Designing a binder for a DUF4426 domain, one swap at a time

The target is a bacterial DUF4426 domain-containing protein, and the site on it poses a mixed chemical problem. Part of the surface is greasy, built from phenylalanine, methionine, isoleucine and tyrosine side chains on strands and a nearby helix. Around it lie polar loops with a lysine, a threonine and exposed backbone. A binder has to bury nonpolar side chains against the first part while satisfying the hydrogen bonds and charge of the second.

Target sequence: MKNLKNTLIWASAFFFLTLGAVSQAGSINKTSKEYADHIVYYNAFPTDSLPSQMTKQYGLKRSKNYAMINISVMEKGAGVPTGVKSQVTGQLKNLMGQSRALEFREIKEGQAVYYIAQIGVQSKEVVNFSIDIIPEGSKEKYEIKFSKKF
Starting binder sequence: DEDEDEEEEVEEYERFITRVVNSLRASGEYSREEIAAIAFNLYELMASAIKAGVAPRIRRFLLRLLSQ

This is the structural model for those sequences.
Amino acid sequence: MKNLKNTLIWASAFFFLTLGAVSQAGSINKTSKEYADHIVYYNAFPTDSLPSQMTKQYGLKRSKNYAMINISVMEKGAGVPTGVKSQVTGQLKNLMGQSRALEFREIKEGQAVYYIAQIGVQSKEVVNFSIDIIPEGSKEKYEIKFSKKF
Amino acid sequence: DEDEDEEEEVEEYERFITRVVNSLRASGEYSREEIAAIAFNLYELMASAIKAGVAPRIRRFLLRLLSQ
Repeated sequence: MKNLKNTLIWASAFFFLTLGAVSQAGSINKTSKEYADHIVYYNAFPTDSLPSQMTKQYGLKRSKNYAMINISVMEKGAGVPTGVKSQVTGQLKNLMGQSRALEFREIKEGQAVYYIAQIGVQSKEVVNFSIDIIPEGSKEKYEIKFSKKF
Repeated sequence: DEDEDEEEEVEEYERFITRVVNSLRASGEYSREEIAAIAFNLYELMASAIKAGVAPRIRRFLLRLLSQ
């Protein structure tokens, strides 16, 4: 009974921490991050999951072994968020610590500005992204880190 | 032929957007407003690749999906 009671306390503490972690785990790799003056949207998709016209337009290889990463920096303010030109650099690392640079290109669509990169990935590979963003007119550098299993 | 190609294009975009919105909802970590903002941000990225006659259909689909 003591061991079961200690297990329940541990399970309750673990459940309480897991509930917090589950809330964060359900958003551990959120696709947006809010800053004082900006919101950064970030996603990575296998290119074979993208609409075919999108991959044609952007010259992406449709494959489970390629991913598209997109970054969008939006300015906060009265009314509608507006895209912000930014300096975007980044890399991905595998679990062995081998890193590869991401090459982003800028895409402007109406009021929005996007930065997309394509990179090779392996099926079921866990990849850690590390992305640095310097919005134009900002003195801050934003650091976005997220993991994706392909 | 042209109608079939357009419907295939619409289906691809609708499937992609549905998958994104459903994934965000299932996480339990996003408000309705956050999901809408994320989904529209992705829609705008896709809009340059969408045929002009198709884009309004995809936008209306997204609005209906978000209202659910």

The binder is a small helical protein that meets the target mainly through its first two helices and the loop between them. In the starting model, binder Phe16 on helix 1 rests against target Phe45, Leu50 and Pro51, while binder Leu45 on helix 2 reaches target Met54, Tyr58, Asn70 and Tyr114. Each effect below comes from comparing how a structure prediction model scores the interface with and without a swap, so structures and outcomes alike are computed, not measured. Each design is compared with the parent sequence, meaning the best design so far.

Introducing Tyr30Gln is predicted to raise binding to the target. Residue 30 sits in the binder's interhelical loop. The tyrosine lies against target Lys30 and its side chain hydrogen-bonds to the backbone of target Thr31; the glutamine only grazes target Asn29, Lys30 and Thr31. The pose also shifts, and binder Ala49 loses target Met54. These contacts do not explain the gain, though a polar side chain is at least at home beside this polar loop. Gln30 enters the parent sequence.

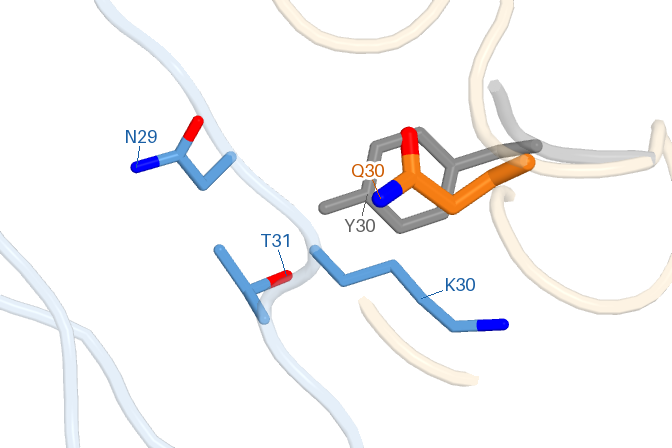
Close-up of Tyr30Gln, with the old side chain in gray, the new one in orange and target Asn29, Lys30 and Thr31 in blue; the old binder is laid onto the new pose. Throughout, dashed lines are the polar contacts of just the one model drawn; the text goes by what most predictions agree on, which may be fewer bonds.

Leu45Phe, on helix 2, is predicted to render the binder neither more nor less potent at binding the target. Leucine touches target Met54, Tyr58, Asn70 and Tyr114, and phenylalanine adds Met68 and Ile116. In exchange, the backbone hydrogen bond from residue 45 to target Tyr58 disappears, as does one from binder Asn41 to target Tyr114. The extra nonpolar contact and the lost hydrogen bonds may roughly cancel. Leu45 stays.

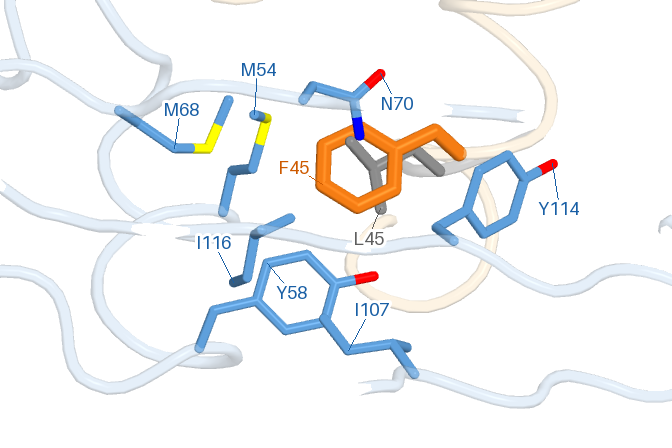
Close-up of Leu45Phe beside target Met54, Tyr58, Met68, Asn70, Ile107, Tyr114 and Ile116.

Introduce Ala37Gly and what you get is no shift in predicted binding. Ala37, on helix 2, rests its small side chain on target Tyr41, and glycine leaves only a faint contact there. The pose moves somewhat. One methyl group is little to lose, which may be why the change hardly registers. The parent sequence keeps Ala37.

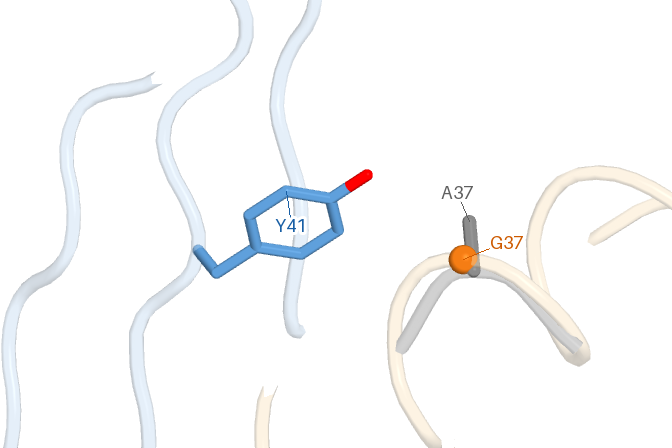
Close-up of Ala37Gly beside target Tyr41.

For binding to the target, Glu44Asp is predicted to be inconsequential. Glu44 is on helix 2 and lightly touches target Glu109 and Tyr114; aspartate does the same. The swap keeps the negative charge and shortens the side chain slightly, so a neutral result is unsurprising. Glu44 remains.

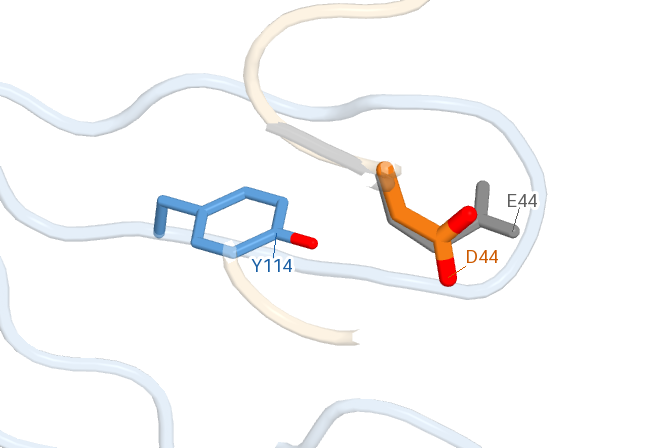
Close-up of Glu44Asp beside target Tyr114.

The Tyr13His variant should, by prediction, bind the target about as well as the parent sequence. Tyr13, on helix 1, lies against target Pro51 and Gln53. Histidine keeps Pro51 and gives up Gln53. Both side chains are aromatic rings with polar atoms, and the retained proline contact may be enough to hold binding steady. Tyr13 is kept.

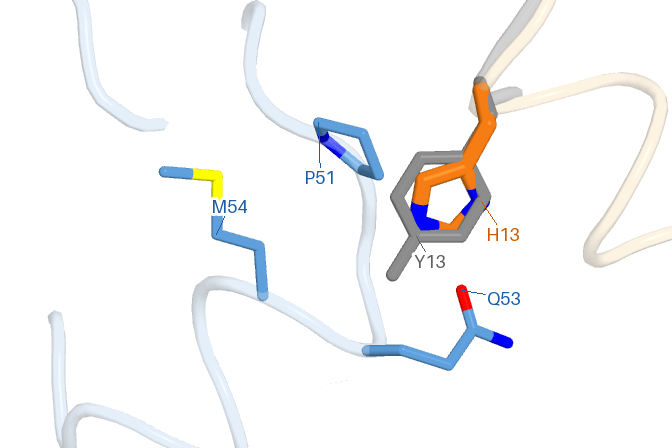
Close-up of Tyr13His beside target Pro51, Gln53 and Met54.

Introducing Ile38Thr + Ser48Leu, both on helix 2, is predicted to raise binding to the target. Ile38 touches target Ser32 and Tyr41, and threonine keeps only Tyr41. Ser48 hydrogen-bonds to target Tyr58 and Glu109; leucine drops those bonds and settles against Glu109 and Ala112. Nonpolar contact with Ala112 is a plausible source of the gain, but the two swaps arrive together, so neither can claim it. Both enter the parent sequence.

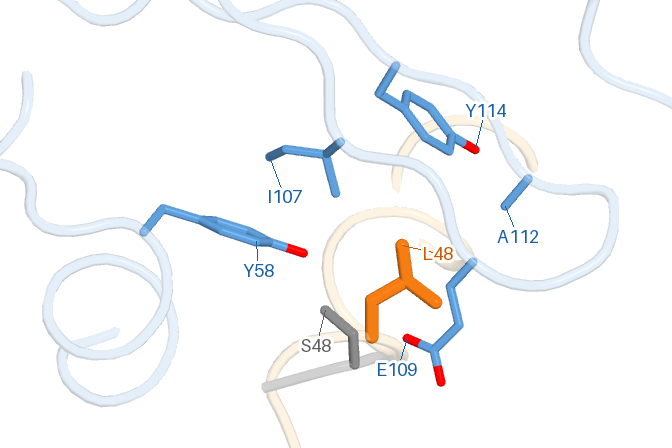
Close-up of Ser48Leu beside target Tyr58, Ile107, Glu109, Ala112 and Tyr114.

Tyr13Phe + Phe16Ile is predicted to render the binder far less potent at binding the target. Both positions are on helix 1. In the parent, Tyr13 sits against target Pro51 and Gln53, and Phe16 against Phe45, Leu50 and Pro51. The model cannot place the variant with confidence, so there are no new contacts to read. Losing the aromatic ring at 16 is one possible cause, but this design cannot separate it from the loss of tyrosine's hydroxyl at 13. Neither swap is kept.

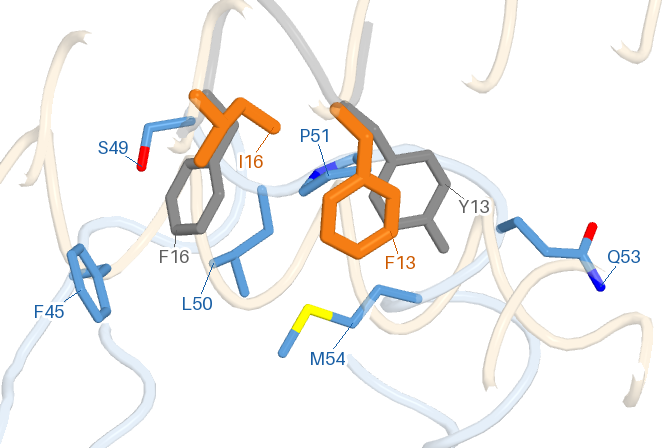
Close-up of Tyr13Phe + Phe16Ile, laid onto the earlier design's pose, with target Phe45, Ser49, Leu50, Pro51, Gln53 and Met54.

Introduce Glu29Leu and what you get is a predicted improvement in binding. Residue 29 is in the interhelical loop, where glutamate hydrogen-bonds to target Ser27. Leucine trades that bond for contact with target Asn29 and Lys30, while binder Gln30 and Thr38 each gain a hydrogen bond to target Thr31. The new contacts together probably outweigh the lost one. Leu29 joins the parent sequence.

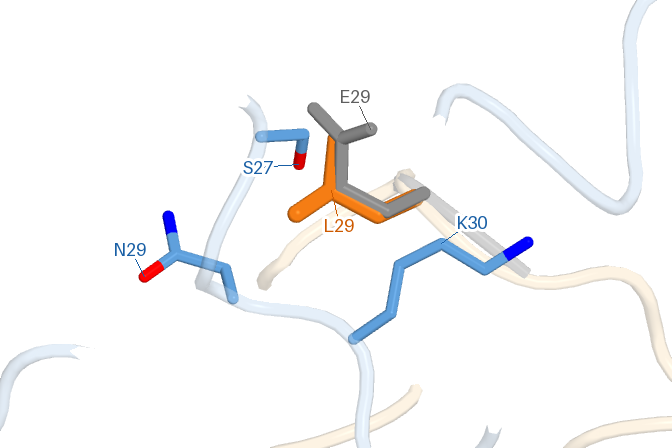
Close-up of Glu29Leu beside target Ser27, Asn29 and Lys30, with the old binder laid onto the new pose.

For binding to the target, Glu33Asp is predicted to be inconsequential. Residue 33, at the start of helix 2, makes no steady contact with the target as glutamate or as aspartate, and the charge is unchanged. With nothing gained or lost at the interface, no effect is expected. Glu33 stays.

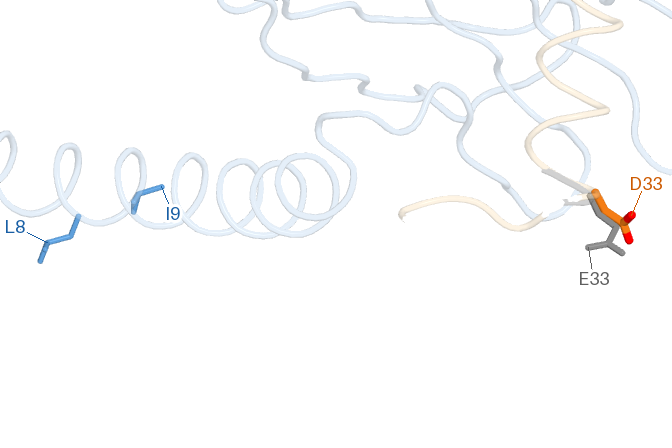
Close-up of Glu33Asp, with target Leu8 and Ile9 drawn.

The Glu34Tyr + Leu48Asn variant should, by prediction, bind the target far less tightly than the parent sequence. On helix 2, Glu34 forms a salt bridge with target Lys30; tyrosine replaces it with side-chain hydrogen bonds to the backbone of target Thr31 and Ser32. Leu48 touches target Glu109, Ala112 and Tyr114, and asparagine keeps only Glu109. The pose shifts, and contacts from binder Tyr13, Leu24 and Leu29 are lost as well. Losing a charge pair and a nonpolar contact may both hurt, but their shares cannot be told apart. The parent sequence is unchanged.

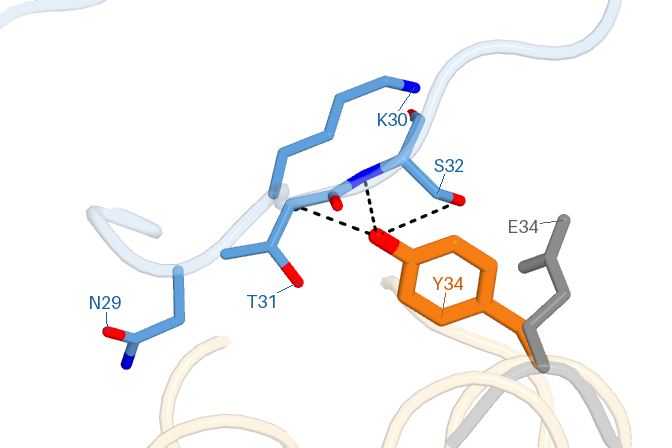
Close-up of Glu34Tyr beside target Asn29, Lys30, Thr31 and Ser32, with the old binder laid onto the new pose.

Introducing Ala37Gly + Leu42Glu is predicted to lower binding to the target, and by a large margin. Both residues are on helix 2: Ala37 rests on target Tyr41, and Leu42 on target Asn43 and Phe45. The model finds no trustworthy placement for the variant. A charged glutamate is a poor match for Phe45, and Ala37Gly alone was neutral in an earlier parent, so suspicion falls on position 42 without being proven. Both swaps are dropped.

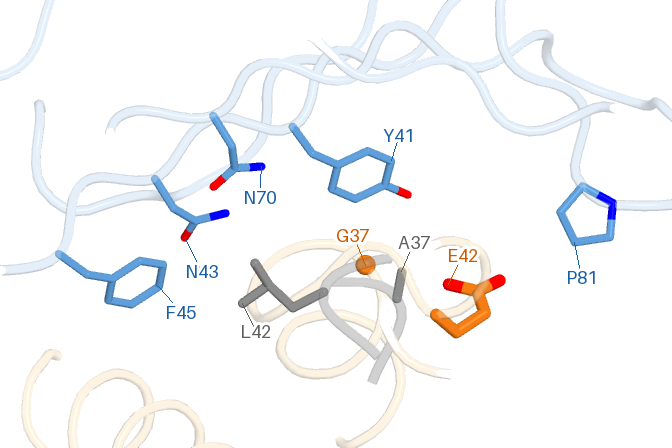
Close-up of Ala37Gly + Leu42Glu, laid onto the earlier design's pose, with target Tyr41, Asn43, Phe45, Asn70 and Pro81.

Phe16Val is predicted to render the binder far less potent at binding the target. Phe16 spans target Phe45, Leu50 and Pro51, whereas valine reaches only Pro51. The pose shifts and binder Val20 loses Phe45 too, while binder Glu12 gains target Ser52 and a salt bridge with target Arg62. Here the swap is alone, and valine is probably too small to fill the space the aromatic ring occupies. Phe16 stays.

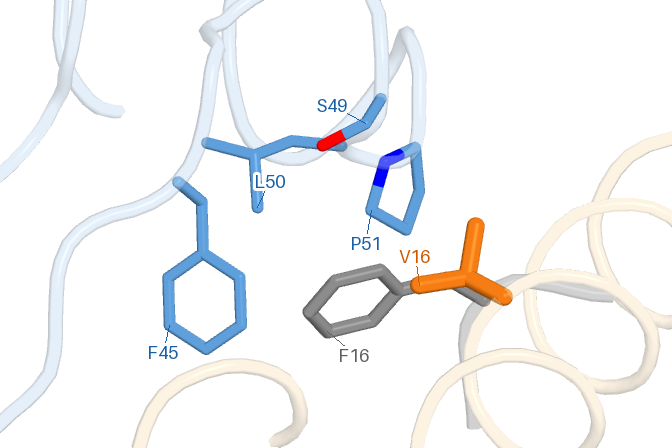
Close-up of Phe16Val beside target Phe45, Ser49, Leu50 and Pro51.

Introduce Glu12Asn and what you get is a predicted decline in binding. Glu12, on helix 1, touches target Pro51, and its side chain hydrogen-bonds to both the backbone and the side chain of target Ser52. Asparagine keeps the proline contact and the side-chain bond but loses the one to the backbone. Its shorter, uncharged side chain may simply serve this spot less well. Glu12 is retained.

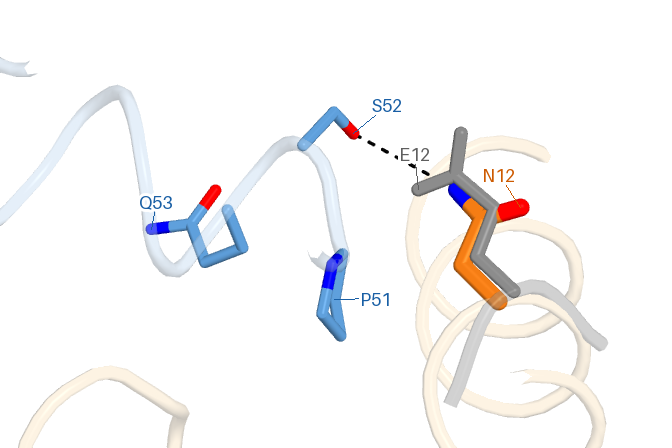
Close-up of Glu12Asn beside target Pro51, Ser52 and Gln53.

For binding to the target, Ala37Gln is predicted to be harmful. Alanine and glutamine both touch target Tyr41, so the listed contact does not explain the drop. The pose does shift, and the larger side chain may be hard to fit between the two proteins. Ala37 stays.

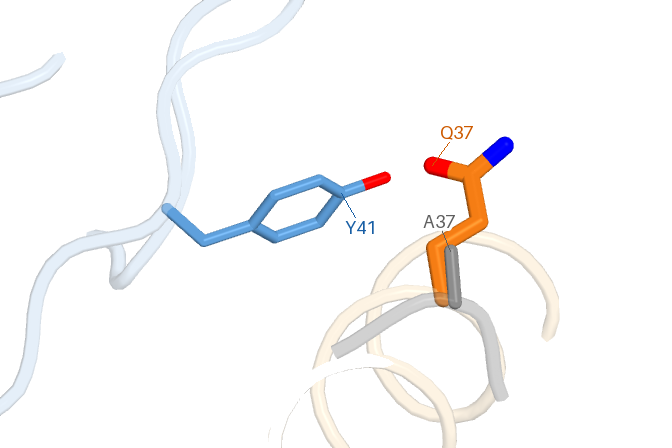
Close-up of Ala37Gln beside target Tyr41.

The Ala37Gly + Leu45Phe variant should, by prediction, bind the target more tightly than the parent sequence. Gly37 leaves just a trace of contact with target Tyr41. Phe45 keeps leucine's neighbors and adds target Met68, Ile107 and Ile116, at the cost of its backbone hydrogen bond to Tyr58. Binder Asn41 also loses its contacts with target Tyr114. Greater nonpolar burial by the ring is a likely contributor, yet each swap alone was neutral in an earlier parent, so the credit belongs to the pair in this background. Both are carried forward.

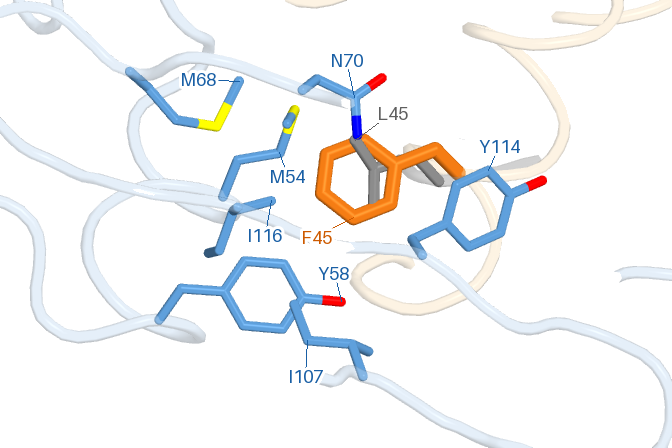
Close-up of Leu45Phe beside target Met54, Tyr58, Met68, Asn70, Ile107, Tyr114 and Ile116.

Introducing Glu8Arg is predicted to leave binding to the target intact. Residue 8, near the start of helix 1, has no steady target contact before or after. Even a reversal of charge seems to matter little where no partner is close. Glu8 remains.

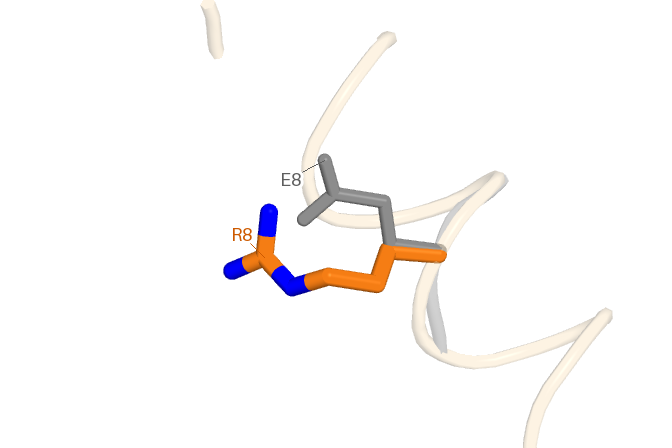
Close-up of Glu8Arg, with the old binder laid onto the new pose and no target residue near enough to be drawn.

Phe16Leu + Ala49Ile is predicted to render the binder less potent at binding the target. Leu16 keeps target Phe45 and Pro51 but loses Leu50. On helix 2, Ala49 touches target Met54 and Gln57; isoleucine adds Gln53 and Tyr58, plus a hydrogen bond from its backbone to Gln53. Elsewhere, binder Leu29 loses target Asn29 and binder Leu42 loses target Asn43. The gains at 49 do not rescue the design, and the missing ring at 16 may be the reason, though the pair was not split. The parent sequence stands.

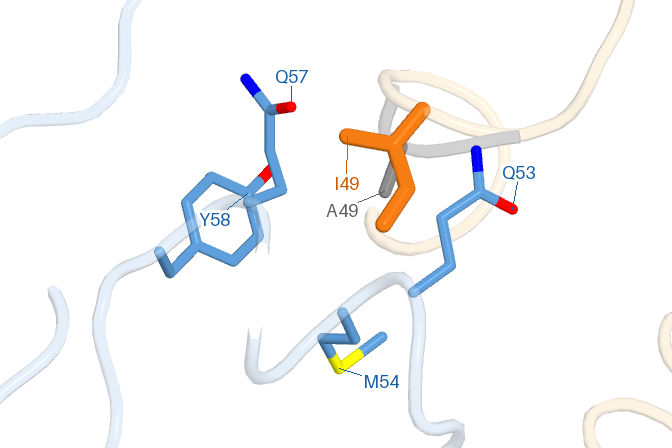
Close-up of Ala49Ile beside target Gln53, Met54, Gln57 and Tyr58.

Introduce Leu42Tyr and what you get is a large predicted decline in binding. Leu42 lies against target Asn43 and Phe45. Tyrosine still touches Phe45 and hydrogen-bonds to Asn43, but hydrogen bonds from binder Gln30 and Thr38 to target Thr31 vanish. The bulkier side chain probably disturbs its surroundings more than its new bond repays. Leu42 stays.

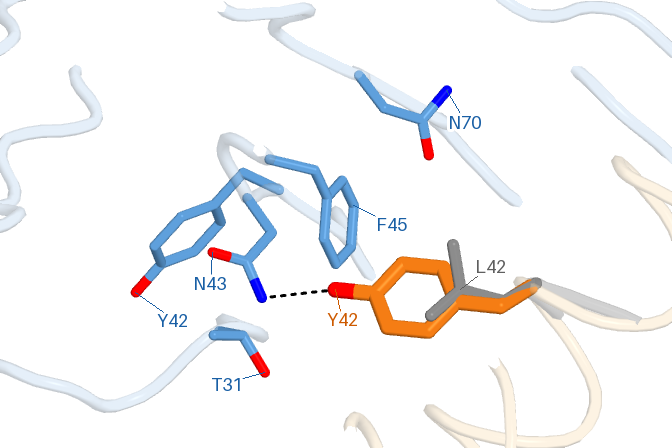
Close-up of Leu42Tyr beside target Thr31, Tyr42, Asn43, Phe45 and Asn70, with the old binder laid onto the new pose.

For binding to the target, Phe16Trp + Arg19Ala is predicted to be inconsequential. Trp16 keeps target Phe45, Leu50 and Pro51 and adds Met54. Arg19, also on helix 1, hydrogen-bonds through its side chain to the backbone of target Ser49, and alanine loses that bond. Binder Phe45 also gives up target Asn70 and Ile107. The larger ring may be offsetting these losses, but the pair hides any separate effects. Phe16 and Arg19 remain.

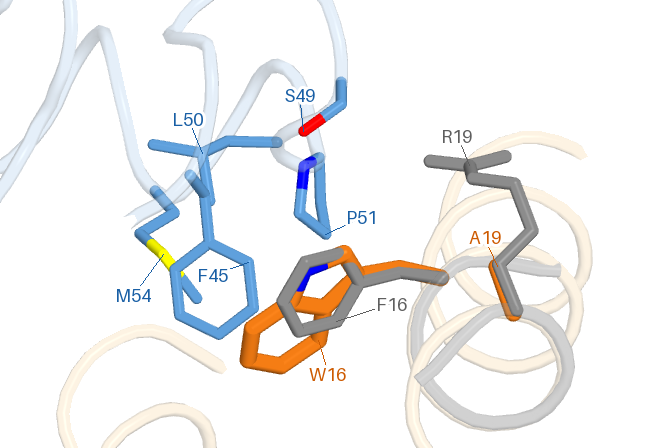
Close-up of Phe16Trp + Arg19Ala beside target Phe45, Ser49, Leu50, Pro51 and Met54.

The best design is therefore the one that gained Ala37Gly + Leu45Phe. It differs from the start by Glu29Leu, Tyr30Gln, Ala37Gly, Ile38Thr, Leu45Phe and Ser48Leu, and is predicted to bind far better than the starting sequence.

Best binder sequence: DEDEDEEEEVEEYERFITRVVNSLRASGLQSREEIAGTAFNLYEFMALAIKAGVAPRIRRFLLRLLSQ

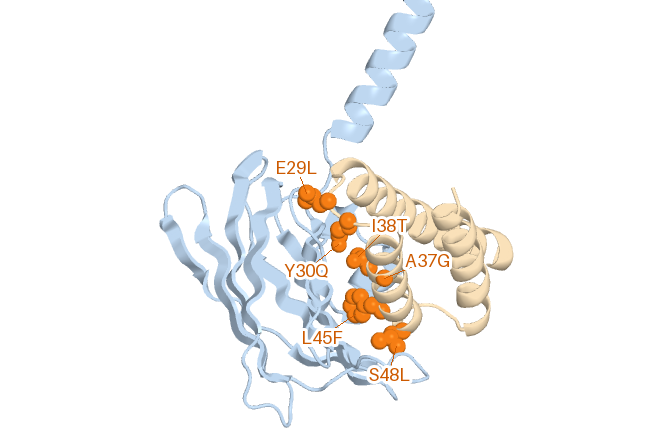
The whole complex, with the target in pale blue, the binder in pale orange and the side chains that differ from the start shown as orange spheres.

What the predictions favor on this target is a nonpolar core framed by well-chosen polar contacts. Position 16 wants a large aromatic side chain against target Phe45, Leu50 and Pro51: valine alone costs a great deal, isoleucine and leucine both appear in weaker pairs, and tryptophan holds level alongside Arg19Ala. Position 42 wants leucine, since tyrosine is much worse and glutamate appears in a failed pair. Phenylalanine at 45 suits the greasy patch around target Met68, Ile107 and Ile116, although its benefit shows only together with Gly37. Leucine at 48 looks favorable beside target Ala112 and Tyr114, but it was never tested alone.

At the edges, position 12 wants glutamate to hydrogen-bond with target Ser52. Glu34 pairs with target Lys30 and is probably worth keeping, though its only replacement came with a second swap. In the loop, leucine at 29 and glutamine at 30 are each favored over the original residue. Position 37 should stay small, as glycine is tolerated and glutamine is not. Position 13 accepts histidine, while phenylalanine there remains unresolved. Conservative changes at 33 and 44, and even a charge reversal at 8, make little difference. The things to avoid are shrinking the aromatic at 16, placing charge or extra bulk at 42, and crowding target Tyr41 from position 37.